# Reshaping a nanobody against a mycobacterial MarR regulator

The surface this nanobody covered was a patch of helices and connecting loops on a MarR family transcriptional regulator from Mycobacterium. It mixed acidic, basic and nonpolar side chains, and all three CDRs and part of the framework reached it.

Target: MVVAMSGGGSPGKQLADDLRDALVQTSFALMAVLTEVAAEHDLSLTQLRVLGIMRDREPTMGELASYTGLERSTVSGLIERAAARGLVVKTADENDGRAVRVNLTTGARRLERETTKAIEQRIAPMLGRLSTREQQRLAALLSKTLER

Starting nanobody: QVQLVESGGGLVQAGGSLRLSCAASGNIYSFNEYGWYRQTPGSQRELVATIIRNPYKKAGNTNYVDSVKGRFTISGDNAKNTVYLQMSSLKPEDTAVYYCNLFKENPYTFAAYDYWGQGTQVTVSS

Numbering runs sequentially along each chain, without an antibody scheme. All structures and outcomes here came from computation, and none from experiment. Each design altered the nanobody and was compared with the working design, the best up to that point.

## Design 1: Y108->M

Y108 in CDR3 rested against the target's F28. With methionine there, predicted binding was about the same, and tyrosine stayed. M108 also lay against F28, suggesting that this contact did not require an aromatic ring.

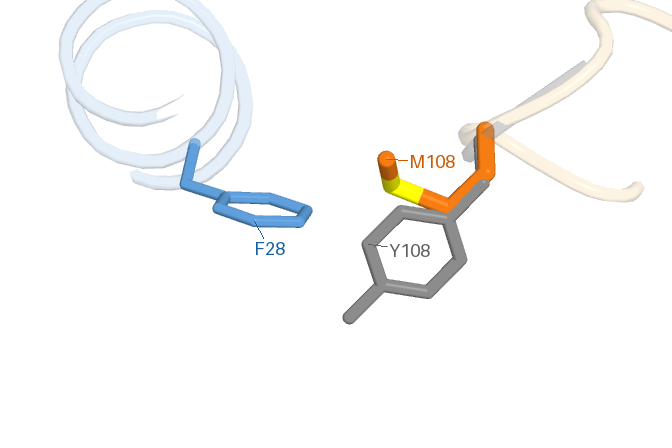
Y108->M beside target F28, with the old side chain gray, the new one orange and target residues blue. Each close-up shows one of several predicted models, with close polar atoms joined by dashes; the text goes by what most predictions agree on, which may be fewer bonds.

## Design 2: F31->W/I52->T/N54->T/D114->Y

F31 in CDR1 lay against target L43 and S44. In CDR2, I52 grazed target D42 and R85, while N54 hydrogen-bonded to the backbone of A39. D114 in CDR3 formed a salt bridge with target R81.

The combination was computed to be very unfavorable and was dropped. The model could not place this nanobody reliably, and no single change could be blamed.

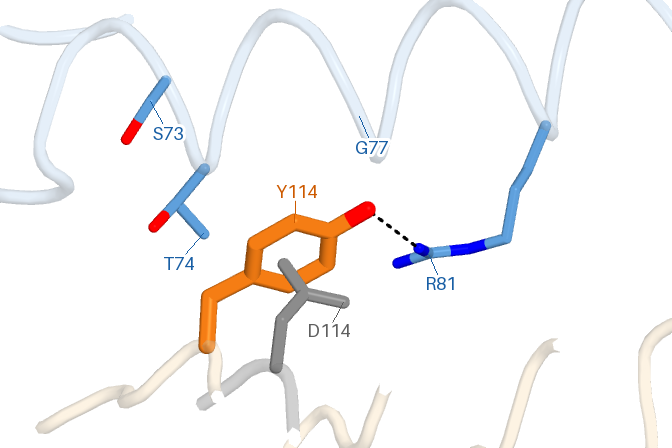
D114->Y with target S73, T74, G77 and R81.

## Design 3: E33->A/I52->V/N54->T/A112->L

E33 in CDR1 hydrogen-bonded to target Q47 and formed a salt bridge with R81, while A112 in CDR3 touched target L70. I52 and N54 sat by target D42 and A39, respectively.

This set was far less likely to bind, by the model, and gave no dependable complex. Alanine cannot make E33's polar bonds, but the other changes may also have mattered.

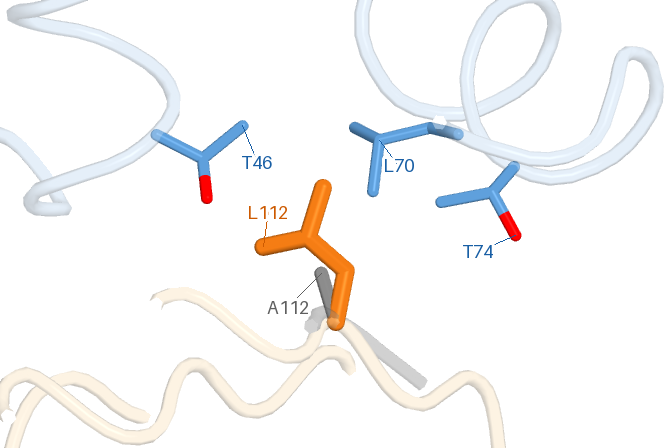
A112->L, laid onto the earlier pose, near target T46, L70 and T74.

## Design 4: K57->I

K57 in CDR2 paired with the target's acidic D42 and hydrogen-bonded to the backbone of E40. Predicted affinity was much lower with isoleucine, and the binding orientation became uncertain. This acidic spot probably needed lysine's long reach and positive charge, both of which isoleucine lacks.

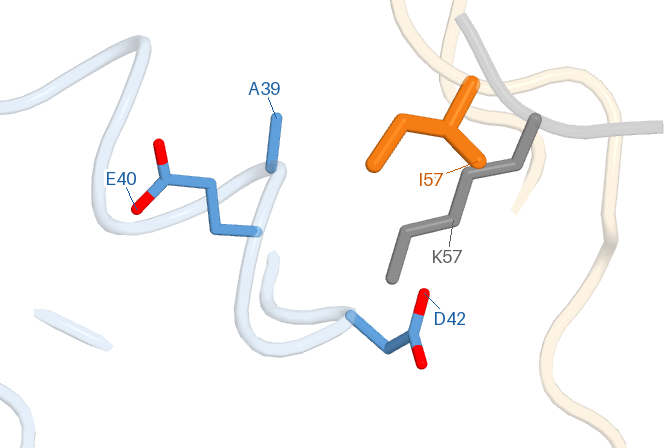
K57->I with target A39, E40 and D42.

## Design 5: F103->S

F103 in CDR3 nestled among target T46, T74, L78 and R81. Serine made predicted binding far weaker, with no trustworthy placement. Such a small, polar side chain would likely leave empty the space that the ring had filled.

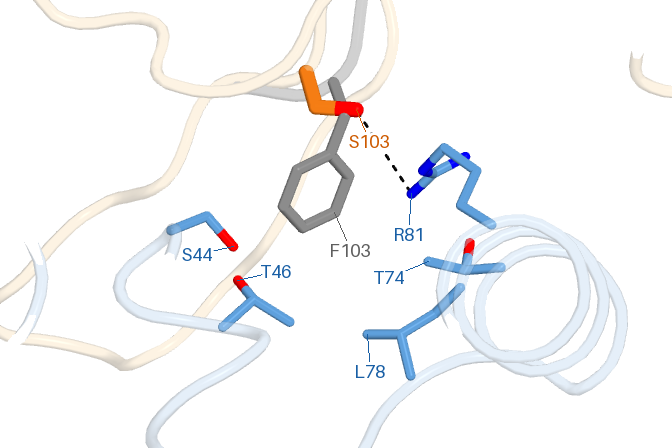
F103->S among target S44, T46, T74, L78 and R81.

## Design 6: E33->H

Here E33, the partner of target Q47 and R81, changed alone. Histidine was computed to be unfavorable, and the model did not settle on a complex. It can form hydrogen bonds, but it offers arginine no negative charge, which may explain the loss.

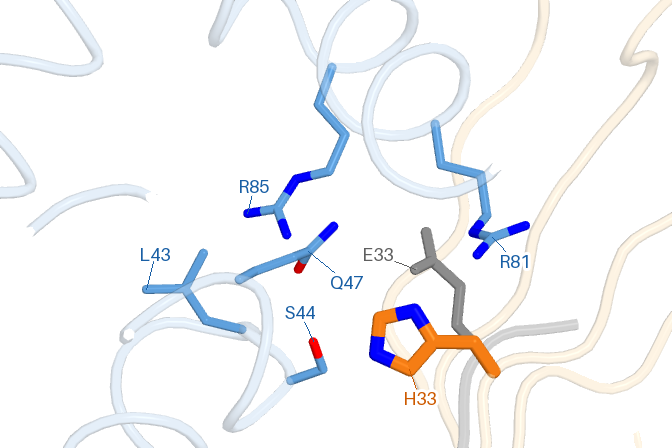
E33->H with target L43, S44, Q47, R81 and R85.

## Design 7: E33->Q

Glutamine preserved the approximate shape with which E33 reached target Q47 and R81, but removed the charge. Predicted affinity was much lower, again without a reliable structure. Taken with histidine, this pointed to the salt bridge as the feature that mattered.

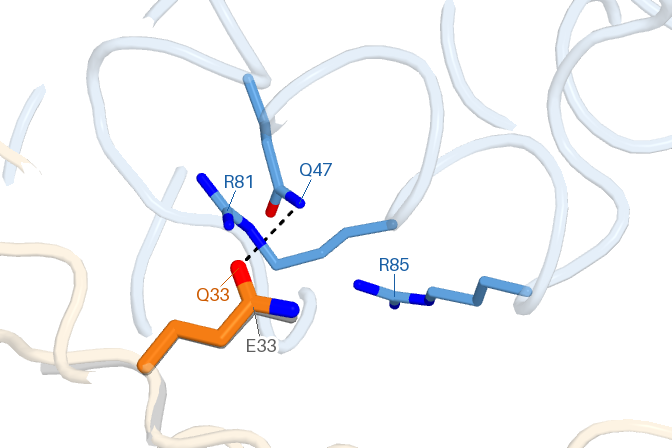
E33->Q with target Q47, R81 and R85.

## Design 8: I52->L/F103->Y/E105->P/F110->Y

I52 skimmed target D42 and R85, and F103 occupied its niche by L78. Also in CDR3, E105 hydrogen-bonded to target T46 and the backbone of L45 and T46, while F110 leaned on M31 and L45.

By the model, the result was much less likely to bind, and its position was unresolved. Proline would remove E105's bonds and constrain the loop, though its effect was not isolated.

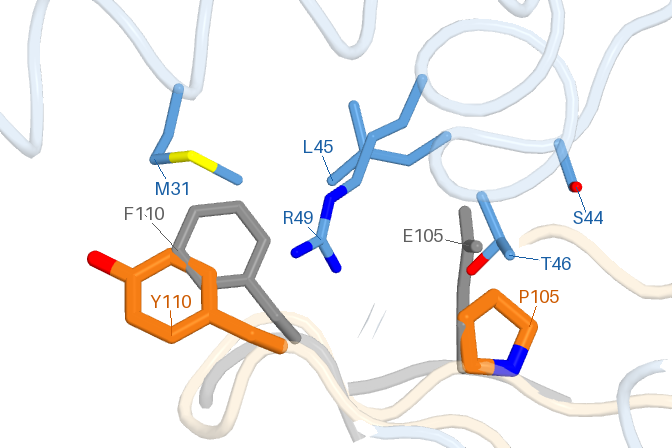
E105->P/F110->Y, laid onto the earlier pose, with target M31, S44, L45, T46 and R49.

## Design 9: E105->L

E105 sat against target S44 and L45, bonding to the start of the helix containing L45 and T46. Leucine was computed to be strongly unfavorable and yielded no credible arrangement. A helix's first turn exposes backbone NH groups, which a carboxylate can satisfy and a hydrocarbon cannot, so E105 probably served as a cap.

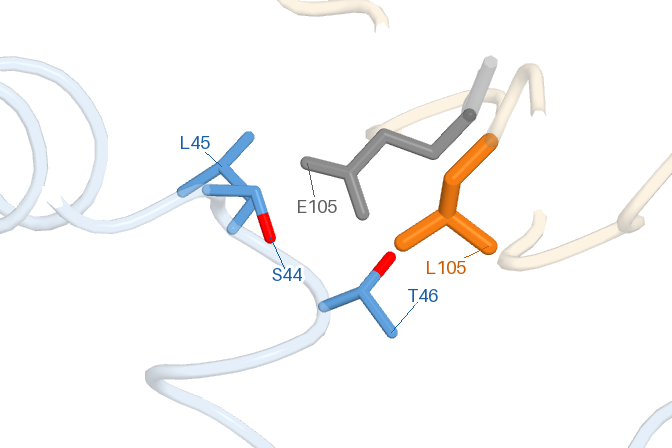
E105->L with target S44, L45 and T46.

## Design 10: F110->Q

F110 made nonpolar contacts with target M31 and L45. Predicted binding was stronger with glutamine, and this became the working design. Q110 gave up those contacts and hydrogen-bonded to target R49. A flexible amide may have suited this border between nonpolar and charged surface better than a ring did.

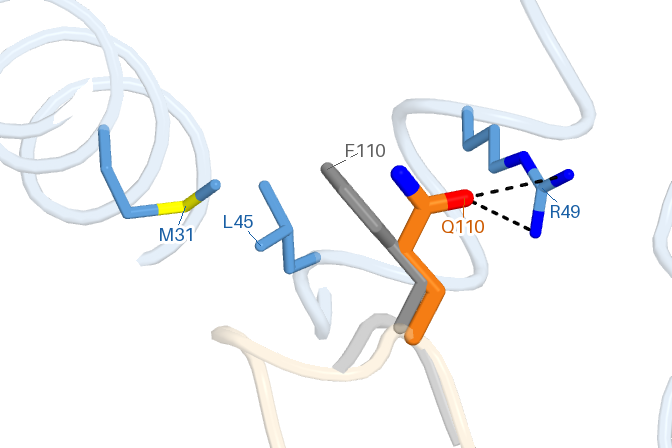
F110->Q with target M31, L45 and R49.

## Design 11: N101->H

N101, at the base of CDR3, only brushed target R81. Histidine gave higher predicted affinity and was carried forward alongside Q110.

H101 was just as marginal a contact, but the interface shifted around it. Binder F31 reached target A39, K57 settled against E40, and N63 bonded to the backbone of A84. Meanwhile, target R81 lost its packing with E33 and F103 and its salt bridge with D114. These trades did not clearly explain the gain.

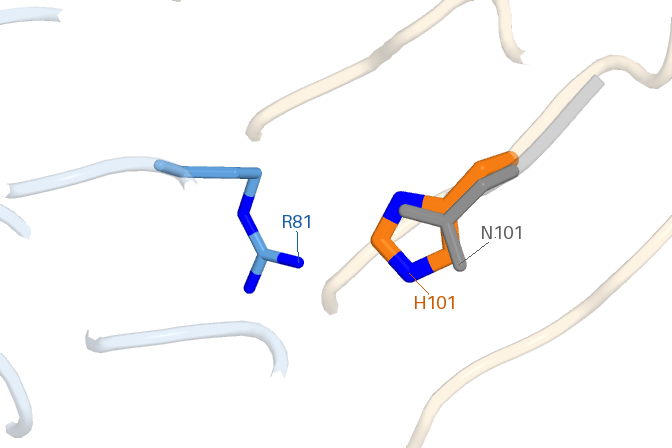
N101->H near target R81.

## Design 12: N32->K/I52->V/Y56->R/Q110->F

N32 in CDR1 had no lasting target contact. I52 now pressed against target D42, Y56 in CDR2 grazed A39, and Q110 bonded to R49. Predicted binding was far weaker, so the working design stood.

K32 found no steady partner, V52 still met target D42, and R56 gained a salt bridge with E36. F110 traded target R49 for M31, while N63's bond to A84 and Y108's contact with M31 disappeared. Undoing design 10 plausibly contributed, and the new salt bridge did not rescue the set.

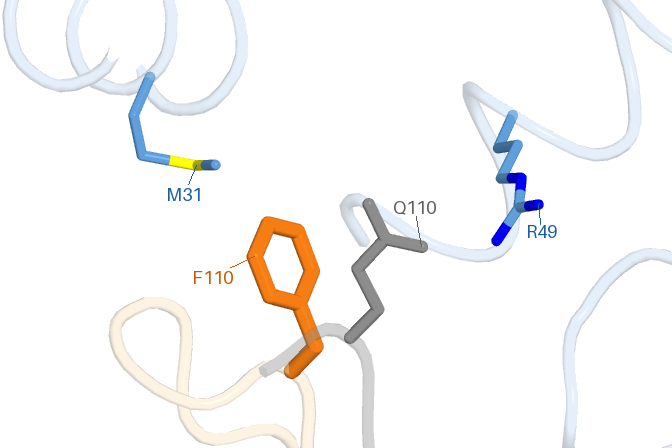
Q110->F with target M31 and R49.

## Design 13: F31->K/T50->N/I52->V/D114->Y

F31 spanned target A39, D42, L43 and S44. T50 in CDR2 touched target R81, I52 touched D42, and D114 now hydrogen-bonded to T74.

Predicted affinity was much lower, and no convincing complex emerged. Losing F31's broad ring or crowding target T74 with tyrosine might have hurt, but the causes could not be separated.

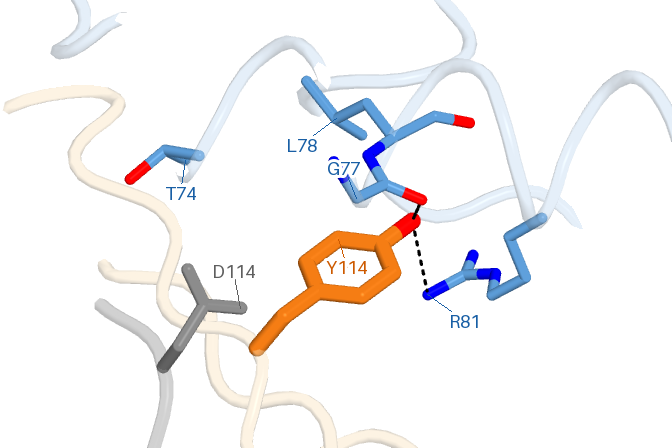
D114->Y with target T74, G77, L78 and R81.

## Design 14: K104->S/P107->N/Y108->N/A112->V

Within CDR3, K104 had no consistent partner, and P107 lightly touched target M31, T35 and L45. Y108 lay on target F28 and M31, while A112 skimmed T46, L70 and T74. This design was more likely to bind, by the model, and became the working design.

N107 fitted against target T35 and L45, S104 and N108 made no steady contact, and V112 remained peripheral. Elsewhere, F31 exchanged target A39 and D42 for Q47, E33 regained its packing against R81, and N63 touched A84 without its hydrogen bond. Replacing proline may have let the loop settle, but the credit belonged to the set.

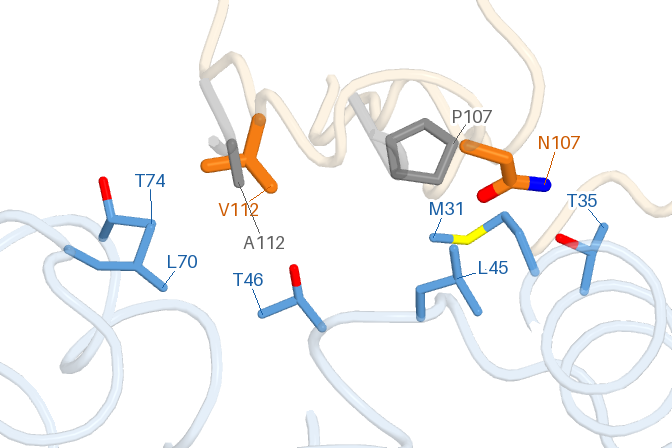
P107->N/A112->V with target M31, T35, L45, T46, L70 and T74.

## Design 15: F31->Y/I52->L/N54->T/E105->R

F31 contacted target L43, S44 and Q47, and I52 contacted D42 and R85. N54 hydrogen-bonded to target A39 and D42, and E105 to S44 and T46.

The changes were computed to be highly unfavorable and were discarded, with no reliable placement. Arginine should be a poor partner for exposed backbone NH groups, consistent with design 9, although it was not tested alone.

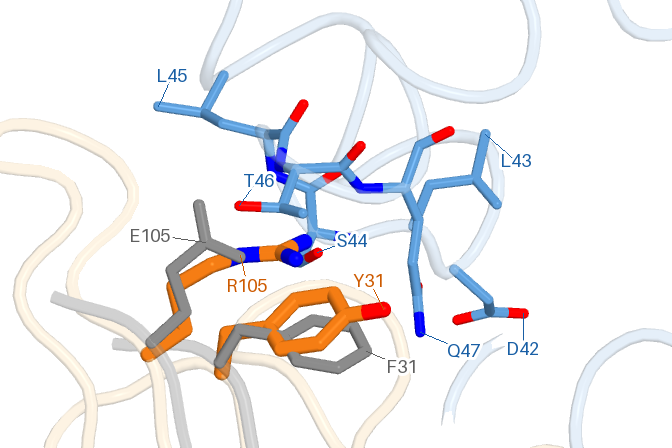
E105->R/F31->Y, laid onto the earlier pose, with target D42, L43, S44, L45, T46 and Q47.

## What this target wants from a binder

Design 14 was the overall best, carrying N101->H/K104->S/P107->N/Y108->N/F110->Q/A112->V. Its predicted binding was far stronger than the starting nanobody's, though the modelled interface was only moderately confident.

Final nanobody: QVQLVESGGGLVQAGGSLRLSCAASGNIYSFNEYGWYRQTPGSQRELVATIIRNPYKKAGNTNYVDSVKGRFTISGDNAKNTVYLQMSSLKPEDTAVYYCHLFSENNNTQAVYDYWGQGTQVTVSS

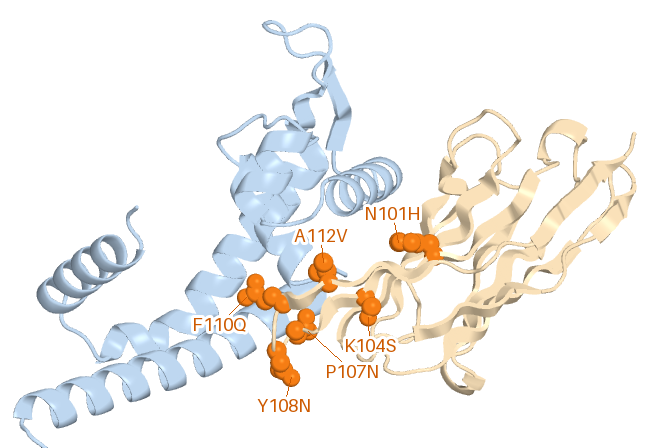
The final complex, with the target pale blue, the binder pale orange and changed side chains as orange spheres.

The predictions favored four anchors on the binder: acidic E33 facing target R81 and Q47, basic K57 facing D42, bulky F103 against L78 and R81, and E105 accepting hydrogen bonds around S44 and T46. F31, N54 and framework residues Y37, L47, N61 and N63 extended the interface, but were never changed individually.

The room for gains lay in the rest of CDR3. The model preferred histidine at 101 and glutamine at 110, although Q110 ended up against target M31, without its bond to R49. The aromatic ring at 108 appeared dispensable. What the predictions warned against was neutralizing E33, shrinking F103 to a small polar residue, or putting nonpolar side chains in place of K57 and E105.